# Mutating a minibinder against a mannose transporter subunit

The target is the PTS system mannose-specific transporter subunit IIBCA from Lactobacillaceae.

Target sequence: MSDNISEFISEKNIVLDLNALNQIDAIKKLAILLKENGYIDDALAFQSDVLEREKASTTGIGNELAIPHGKSKHVIRTTMMFARNEEGIEWNSLDGSKVKNIFLMAVSSEDKGNEHLKMLATLSGELMDDDFVEAIKKADSREKILKILQKRGNER

Starting binder: PSVAEMLFQGLQRIMPGDEELERLYREHPDDLDVVAEYARRHPRELRRRNPFNFALVRMVLREAEQ

The predicted pose of the binder on its target:
């Protein structure tokens, strides 16, 4: 089985200039884009589901990264987004850092855990690789992000 | 294979002793199965050594348990 993040992220779902004011705004902007791209049917309801999950424990894992996610009946098709915010966003991260790089997971409530767990495990394995994290942080175009996601899966 | 299946595969193998696990962790710090087993046995040590990987594994294990 391929452990390739690019399998979960469409190029349309890579946003390098999010320009969000805070966590709530970041999730809202990404939900709107997911709706525009046909992955969810209600941006504000999906945003609410993600924020509700965030209350249980922070998804700010450190190193300026966050993995906001939510299982929601408003998700038409399970997918992942990548976003970058030029200004750091307060996320109550475990290492105290502000978040600039966001992997958002939209999970269908029809998903009985298979796709959700595959996405999270694949992403987490890549994030444990310092070279992958540094490459993502340095990438300044959607094409470069895609190549990083594709290269790791294909070369390993 | 699901994350749960990956973790289950680790449990089904003859589990390494602490010396072998330490070697595996040092040699394969980006292997989710190795880091997850290290986190299970030595959670405070992993949190101290690599809080980032600790956070990732904790998230994965929580989602796998549903």
């Amino acid at each position: 089985m391929s452990d390739n993040i690019s399998e979960f992220i469409s190029e349309k779902n890579i946003v390098l200039d999010l320009n969000a004011l805070n966590q709530i705004d970041a999730i809202k902007k990404l939900a709107i884009l997911l709706k525009e791209n046909g992955y969810i049917d209600d941006a504000l309801a999906f945003q609410s589901d993600v924020l509700e999950r965030e209350k249980a424990s922070t998804t700010g894992i450190g190193n300026e990264l966050a993995i906001p996610h939510g299982k929601s009946k408003h998700v038409i098709r399970t997918t992942m987004m990548f976003a970058r915010n030029e200004e750091g966003i307060e996320w109550n991260s475990l290492d105290g850092s502000k978040v600039k790089n966001i992997f958002l997971m939209a999970v269908s409530s029809e998903d009985k855990g298979n796709e959700h767990l595959k996405m999270l495990a694949t992403l987490s394995g890549e994030l444990m690789d310092d070279d992958f994290v540094e490459a993502i942080k340095k990438a300044d175009s959607r094409e470069k992000i895609l190549k990083i996601l594709q290269k790791r899966g294909n070369e390993r | 294979p699901s994350v749960a299946e990956m973790l289950f595969q680790g449990l089904q193998r003859i589990m390494p002793g602490d010396e072998e696990l330490e070697r595996l962790y040092r040699e394969h710090p980006d292997d989710l199965d190795v880091v997850a087993e290290y986190a299970r046995r030595h959670p405070r040590e992993l949190r101290r050594r690599n809080p980032f990987n600790f956070a990732l594994v904790r998230m994965v294990l929580r989602e796998a348990e549903q």

Every structure and binding outcome here comes from computation rather than experiment.

## Candidate 1

Q: Binder Phe52 lies against target Ile61, Gly62, Asn63, Leu65 and Leu127, while binder Val57 grazes target Met128. Does Phe52→Arg + Val57→Ile, both in helix 4, enhance predicted affinity?

A: Yes, greatly, and this becomes the parent, the design on which further mutations are made. Arg52 keeps target Ile61, hydrogen-bonds to the Leu127 backbone and forms a salt bridge with Asp130. The larger Ile57 settles against target Met128. Either the polar pairing or the added hydrophobic packing could be responsible.

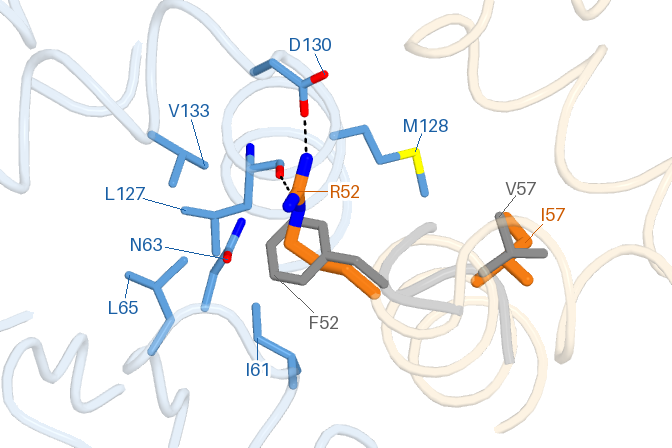
Phe52→Arg + Val57→Ile, with old side chains gray, new ones orange and target residues, including Ile61, Met128 and Asp130, blue. The close-ups each come from a single predicted structure, whose polar contacts are dashed; only those that persist from model to model count as bonds in the text.

## Candidate 2

Q: Leu32, in binder helix 3, touches target Ala121 and Met128. In helix 4, Asn53 meets target Met128, and Glu63 hydrogen-bonds to target His116 beside Leu117 and Leu120. Is Leu32→Met + Asn53→Phe + Glu63→Tyr predicted to bind more strongly or more weakly than the parent?

A: Far more weakly. Phe53 keeps target Met128 and Tyr63 hydrogen-bonds to target His69, but the pose shifts and binder Asp30, Met32 and Val35 leave Met128. The two new rings may be hard to accommodate.

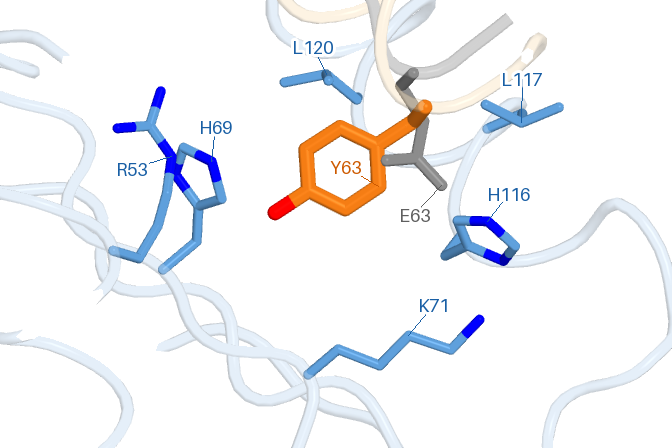
Glu63→Tyr beside target His69, His116, Leu117 and Leu120.

## Candidate 3

Q: Binder Ala4, in helix 1, brushes target Leu117; in helix 4, Ala55 rests on target Ile61 and Glu63 bonds to target His116. Does Ala4→Glu + Ala55→Ser + Glu63→Asp push modelled affinity up or down?

A: Down. Glu4 finds no lasting partner, Ser55 stays on target Ile61, and Asp63 keeps its hydrogen bond but loses target Leu117. Shorter reach, or a hydroxyl against a hydrophobic side chain, may be the cost.

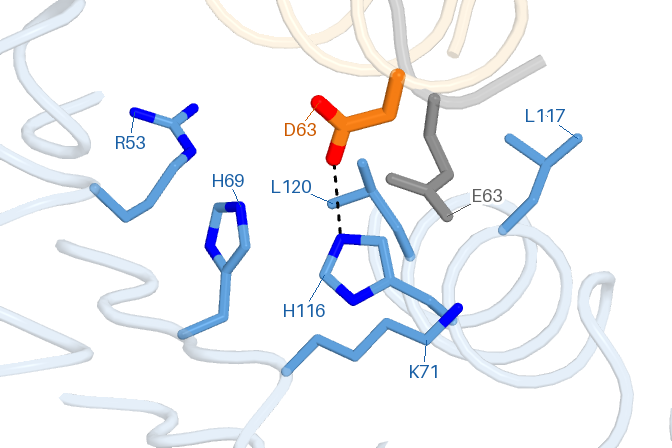
Glu63→Asp near target His116, Leu117 and Leu120.

## Candidate 4

Q: In binder helix 4, Pro51 skims target Ile61 and Leu94, Phe54 skims that same leucine, and Val60 sits on target Leu120 and Ala121. Where does the prediction place Pro51→Gly + Phe54→Leu + Val60→Lys: stronger, weaker or unchanged?

A: Much weaker, with no reliable placement on the target. Lysine plausibly forces a charge into a hydrophobic patch, though glycine could also loosen the helix.

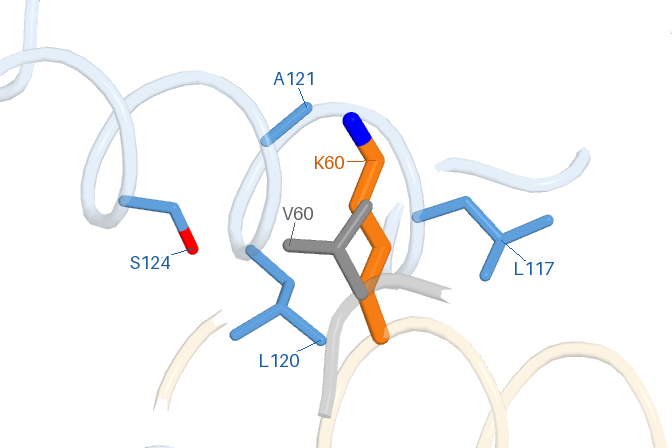
Val60→Lys with target Leu117, Leu120, Ala121 and Ser124.

## Candidate 5

Q: Binder Arg47, in helix 3, just reaches target Leu94, while Leu56, in helix 4, nestles among target Ile61, Ser124, Leu127 and Met128. Does Arg47→Met + Leu56→Phe bring stronger predicted binding?

A: No, it weakens sharply, and the bound arrangement becomes uncertain. A rigid ring may not fit the space that leucine fills, although neither mutation is tested alone.

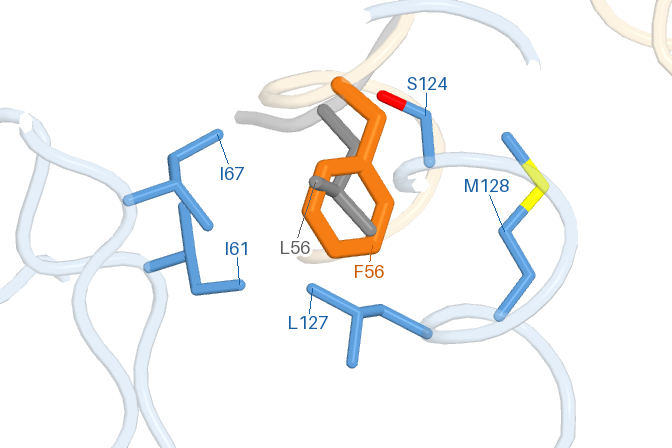
Leu56→Phe among target Ile61, Ser124, Leu127 and Met128.

## Candidate 6

Q: Gln9, in binder helix 1, has no persistent target contact. Does Gln9→Glu enhance computed affinity over the parent?

A: No, it is comparable, and the parent stays. Glutamate also finds no partner, which probably explains why the added charge matters little.

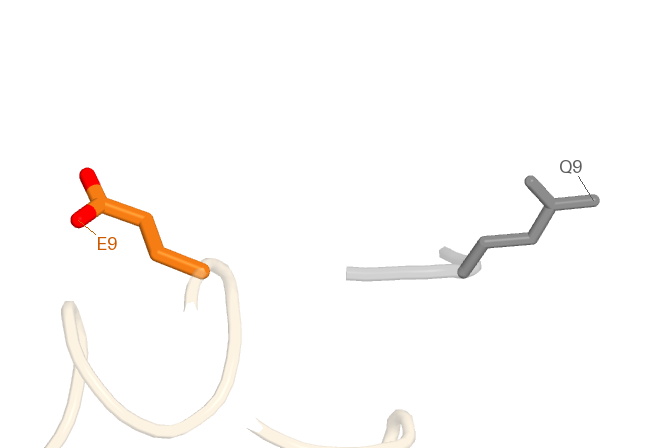
Gln9→Glu, with the old binder laid onto the new pose and no target residue close enough to draw.

## Candidate 7

Q: Binder loop residue Asp30 touches target Met128 and the like-charged Asp129. In helix 4, Leu56 lies between target Ile61 and Met128, and Ala64 meets target Leu117. Is Asp30→Ala + Leu56→Met + Ala64→Phe expected to be a stronger or weaker binder?

A: Neither; it is about level with the parent. Met56 and Phe64 keep their predecessors' partners, while Ala30, Leu32 and Val35 lose theirs. Flexible methionine seems able to fill leucine's space.

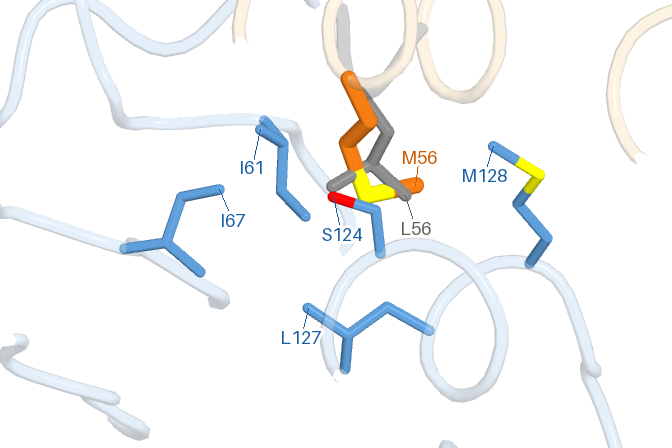
Leu56→Met among target Ile61, Ser124, Leu127 and Met128.

## Candidate 8

Q: Binder Arg52, Asn53 and Glu63 engage target Asp130, Met128 and His116, respectively. Which way does Arg52→Val + Asn53→Ile + Glu63→Ile move predicted affinity?

A: Far down, leaving no trustworthy pose. These side chains cannot make the parent's polar bonds, and three β-branched residues may also destabilize helix 4.

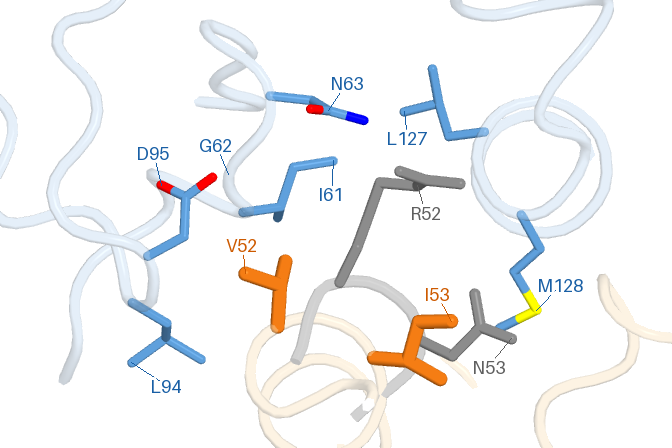
Arg52→Val + Asn53→Ile, laid onto the parent's pose, near target Ile61, Leu127 and Met128.

## Candidate 9

Q: Late in binder helix 4, Arg62 sits near the like-charged target Arg53, and Ala64 touches target Leu117. Would you class Arg62→Ala + Ala64→Met as stronger, weaker or unchanged in predicted binding?

A: Unchanged. Ala62 is out of contact and Met64 stays on target Leu117. The charge repulsion appears minor, and position 64 again seems to have room for bulk.

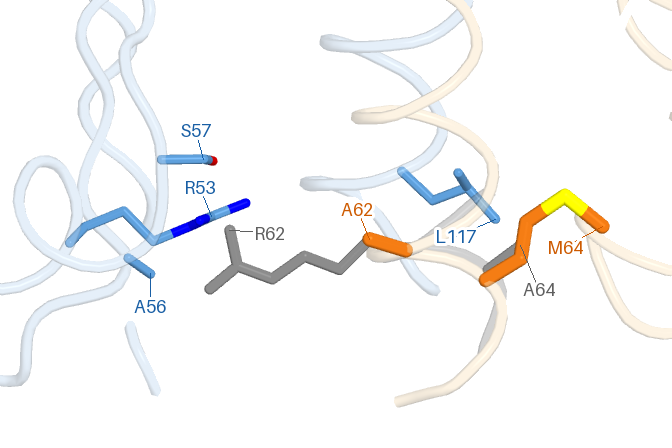
Arg62→Ala + Ala64→Met with target Arg53, Ser57 and Leu117.

## Candidate 10

Q: Binder Arg52 pairs with target Asp130, and binder Leu56 covers target Ile61, Ser124, Leu127 and Met128. Does Arg52→Ser + Leu56→Gln strengthen modelled binding?

A: No, it weakens greatly, and no dependable complex emerges. Serine cannot form the salt bridge, and glutamine would probably bury a polar amide in largely hydrophobic surroundings.

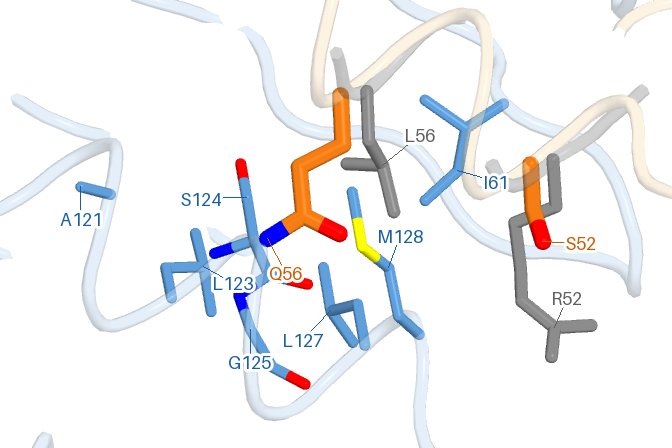
Arg52→Ser + Leu56→Gln, laid onto the parent's pose, near target Ile61, Ser124, Leu127 and Met128.

## Candidate 11

Q: Binder Arg52 bonds to target Asp130 and the Leu127 backbone, while its neighbour Asn53 leans on target Met128. Does Arg52→Phe + Asn53→Gln enhance predicted affinity?

A: No, it is greatly diminished. Phe52 regains its original contacts at the expense of those bonds, Gln53 hardly reaches target Met128, and binder Glu63 switches from target His116 to His69. The lost bonds or the poorer fit at 53 could each matter; this pair cannot separate them.

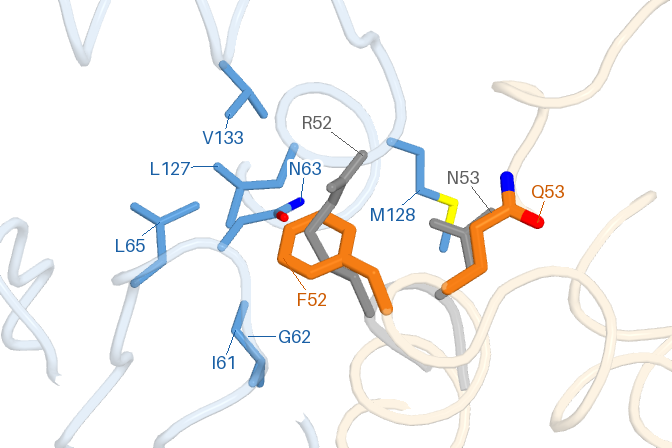
Arg52→Phe + Asn53→Gln beside target Ile61, Leu65, Leu127 and Met128.

## Candidate 12

Q: Val3, in binder helix 1, touches target Leu117. Is Val3→Ile a stronger or weaker binder in the prediction?

A: Neither; it is on par with the parent. Ile3 holds no consistent contact, suggesting that this one contributes little.

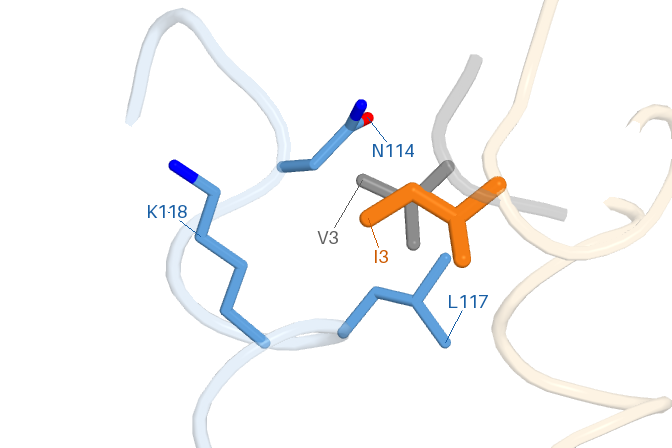
Val3→Ile near target Asn114, Leu117 and Lys118.

## Candidate 13

Q: Met59, in binder helix 4, reaches target Thr59 and Ile67. Do you expect Met59→Ser to push computed affinity up or down?

A: Down. Ser59 touches target Leu120 but loses both earlier partners. This lone mutation suggests that a long nonpolar side chain is needed to span the gap.

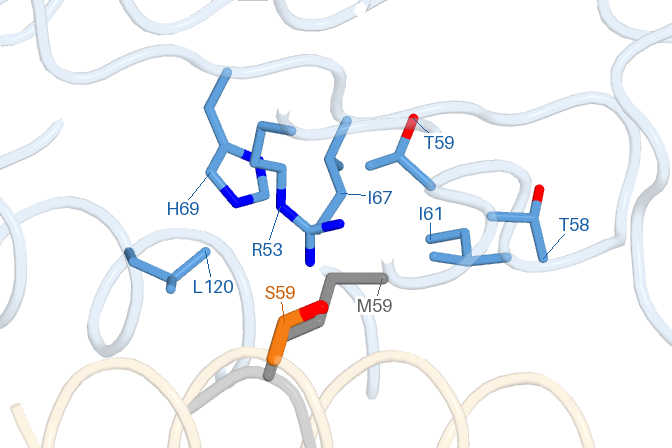
Met59→Ser with target Thr59, Ile67 and Leu120.

## Candidate 14

Q: Binder loop residue Pro29 grazes target Met128, binder Ile57 presses against it, and binder Glu63 bonds to target His116. Is predicted binding with Pro29→Phe + Ile57→Ser + Glu63→Arg stronger, weaker or unchanged?

A: Much weaker. Phe29 has no stable contact and Ser57 scarcely meets target Met128, while Arg63 keeps glutamate's partners. Lost hydrophobic packing at 57 is a plausible cause, as is a positive charge near target Lys71.

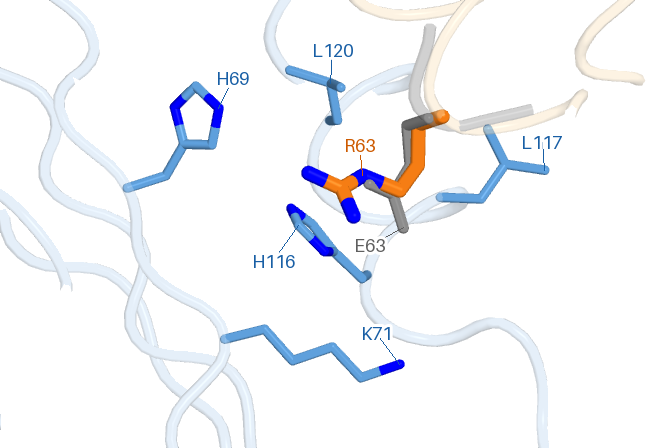
Glu63→Arg near target His69, Lys71, His116 and Leu120.

## Candidate 15

Q: Binder Leu32 touches target Ala121 and Met128, and binder Arg52 engages target Ile61, Leu127 and Asp130. Does Leu32→Ile + Arg52→Lys bring stronger predicted binding?

A: No, it roughly matches the parent. Both replacements retain those contacts, presumably because one stays hydrophobic and the other stays long and positive.

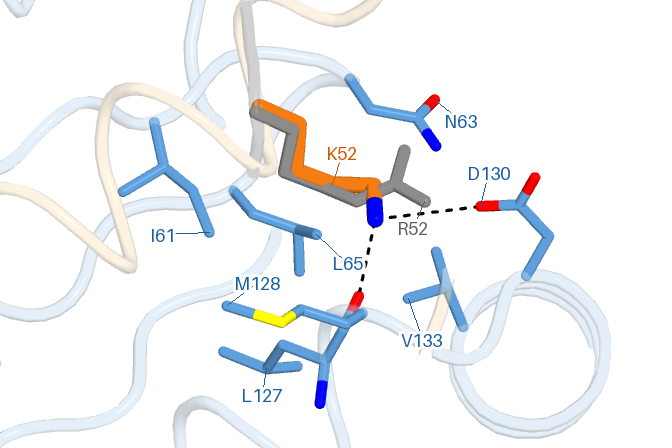
Arg52→Lys beside target Ile61, Leu127 and Asp130.

## Candidate 16

Q: Pro43, in binder helix 3, makes no sustained contact with the target. Does Pro43→Ala enhance modelled affinity?

A: Yes, and this becomes the parent. Ala43 is also out of contact. Elsewhere, binder Met6 replaces Leu32 on target Ala121, and binder Asp30 leaves target Met128 and the like-charged Asp129. The contacts offer no direct explanation, but alanine restores a backbone NH and may let the helix settle differently.

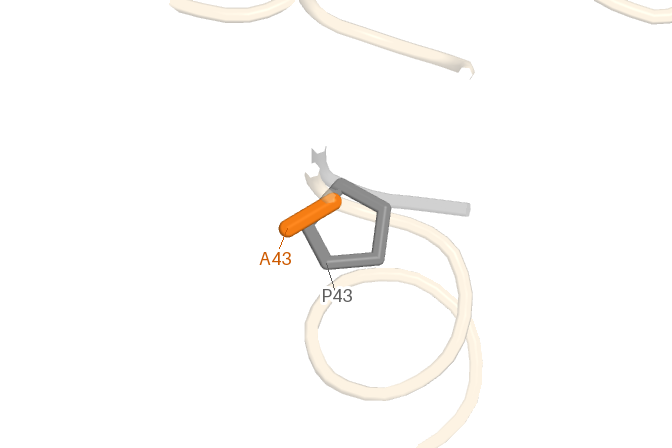
Pro43→Ala, with no target residue close enough to draw.

## Candidate 17

Q: Binder Arg52 now touches target Ile61 and pairs with Asp130. Is Arg52→Trp predicted to be a stronger or weaker binder than this parent?

A: Weaker. Trp52 lies on target Ile61, Gly62 and Asn63, but that packing apparently fails to repay the lost salt bridge.

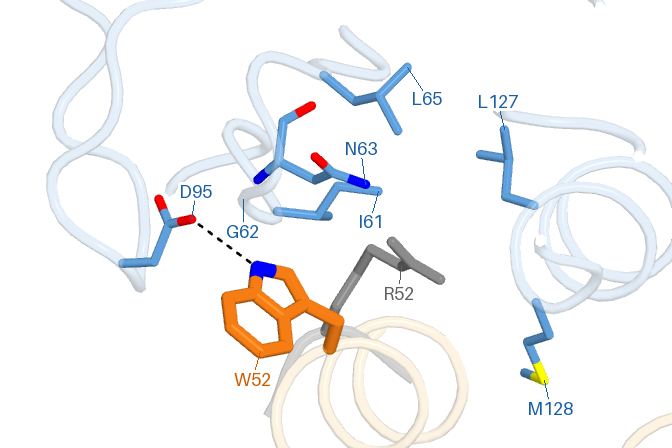
Arg52→Trp beside target Ile61, Gly62 and Asn63.

## Candidate 18

Q: Binder Gln9 (helix 1) and His42 (helix 3) lack regular target partners, while Arg52 holds target Ile61 and Asp130. Does Gln9→Glu + His42→Asn + Arg52→Phe push predicted affinity up or down?

A: Up, giving a new parent. Glu9 and Asn42 remain off the interface. Phe52 covers target Ile61, Gly62 and Asn63, plus Leu65 and Leu127, which tryptophan misses. Binder Met59 gains target Leu120, and binder Glu63 forms a salt bridge with target Arg53.

Phenylalanine may fit this patch better, though no single mutation can claim the gain. Candidate 11's loss may therefore reflect its Gln53 or its different helix 3.

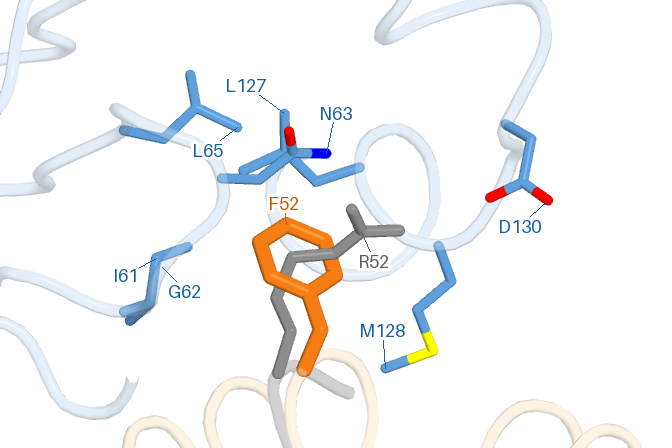
Arg52→Phe with target Ile61, Gly62, Asn63, Leu65 and Leu127.

## Candidate 19

Q: Pro1, at the binder's tip, brushes target Asp3 and Lys118, and binder loop residue Pro29 now has no firm contact. Is Pro1→Met + Pro29→Arg stronger, weaker or unchanged in computed binding?

A: Unchanged, so the parent stays. Met1 makes backbone hydrogen bonds with target Asp3 and Lys118, and Arg29 finds no partner. Bonds at a mobile chain end probably add little.

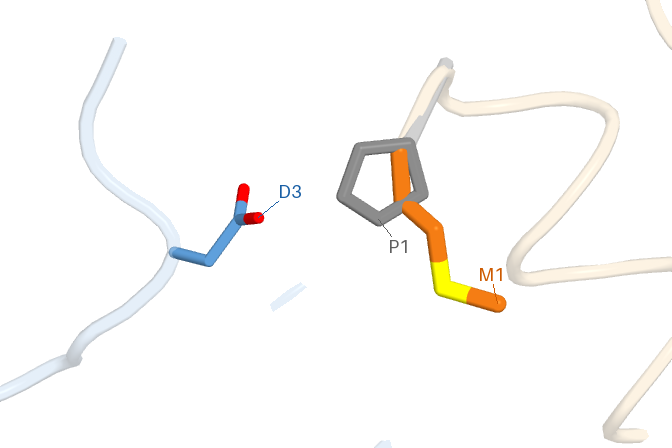
Pro1→Met near target Asp3.

## What the target wants

The best design is candidate 18, predicted to bind far better than the start. It carries Gln9→Glu + His42→Asn + Pro43→Ala + Val57→Ile, with position 52 back at phenylalanine.

Final binder: PSVAEMLFEGLQRIMPGDEELERLYREHPDDLDVVAEYARRNARELRRRNPFNFALIRMVLREAEQ

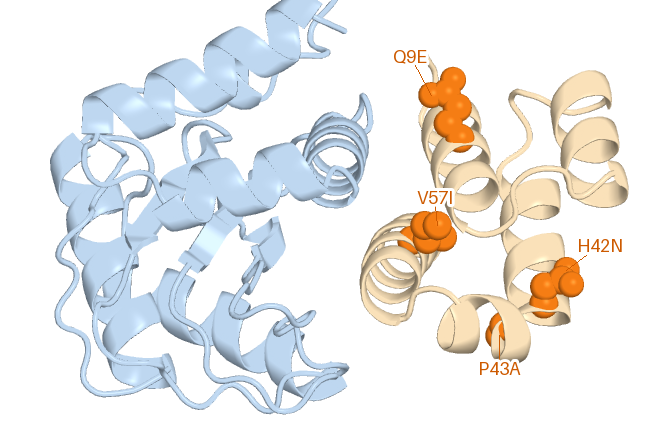
The final complex, with the target pale blue, the binder pale orange and side chains that differ from the start as orange spheres.

The predictions favor a largely hydrophobic face on binder helix 4. Position 56 suits leucine, or apparently methionine, against target Ile61, Leu127 and Met128. Binder Asn53 and Ile57 also meet target Met128, the long Met59 reaches target Thr59 and Ile67, and Val60 covers target Leu120 and Ala121.

Binder position 52 has two options, depending on the surrounding sequence: phenylalanine spread from target Ile61 to Leu127, or arginine or lysine paired with target Asp130. At 63, glutamate is favored, within reach of target Arg53 and His69. Away from the interface, alanine is preferred to proline at 43, while positions 3, 9, 62 and 64 tolerate the changes tried.

The predictions argue directly against serine at 59 and tryptophan at 52. Less certainly, because these come in combinations, they discourage a ring or an amide at 56, serine at 57, lysine at 60, and replacing Asn53 or Glu63.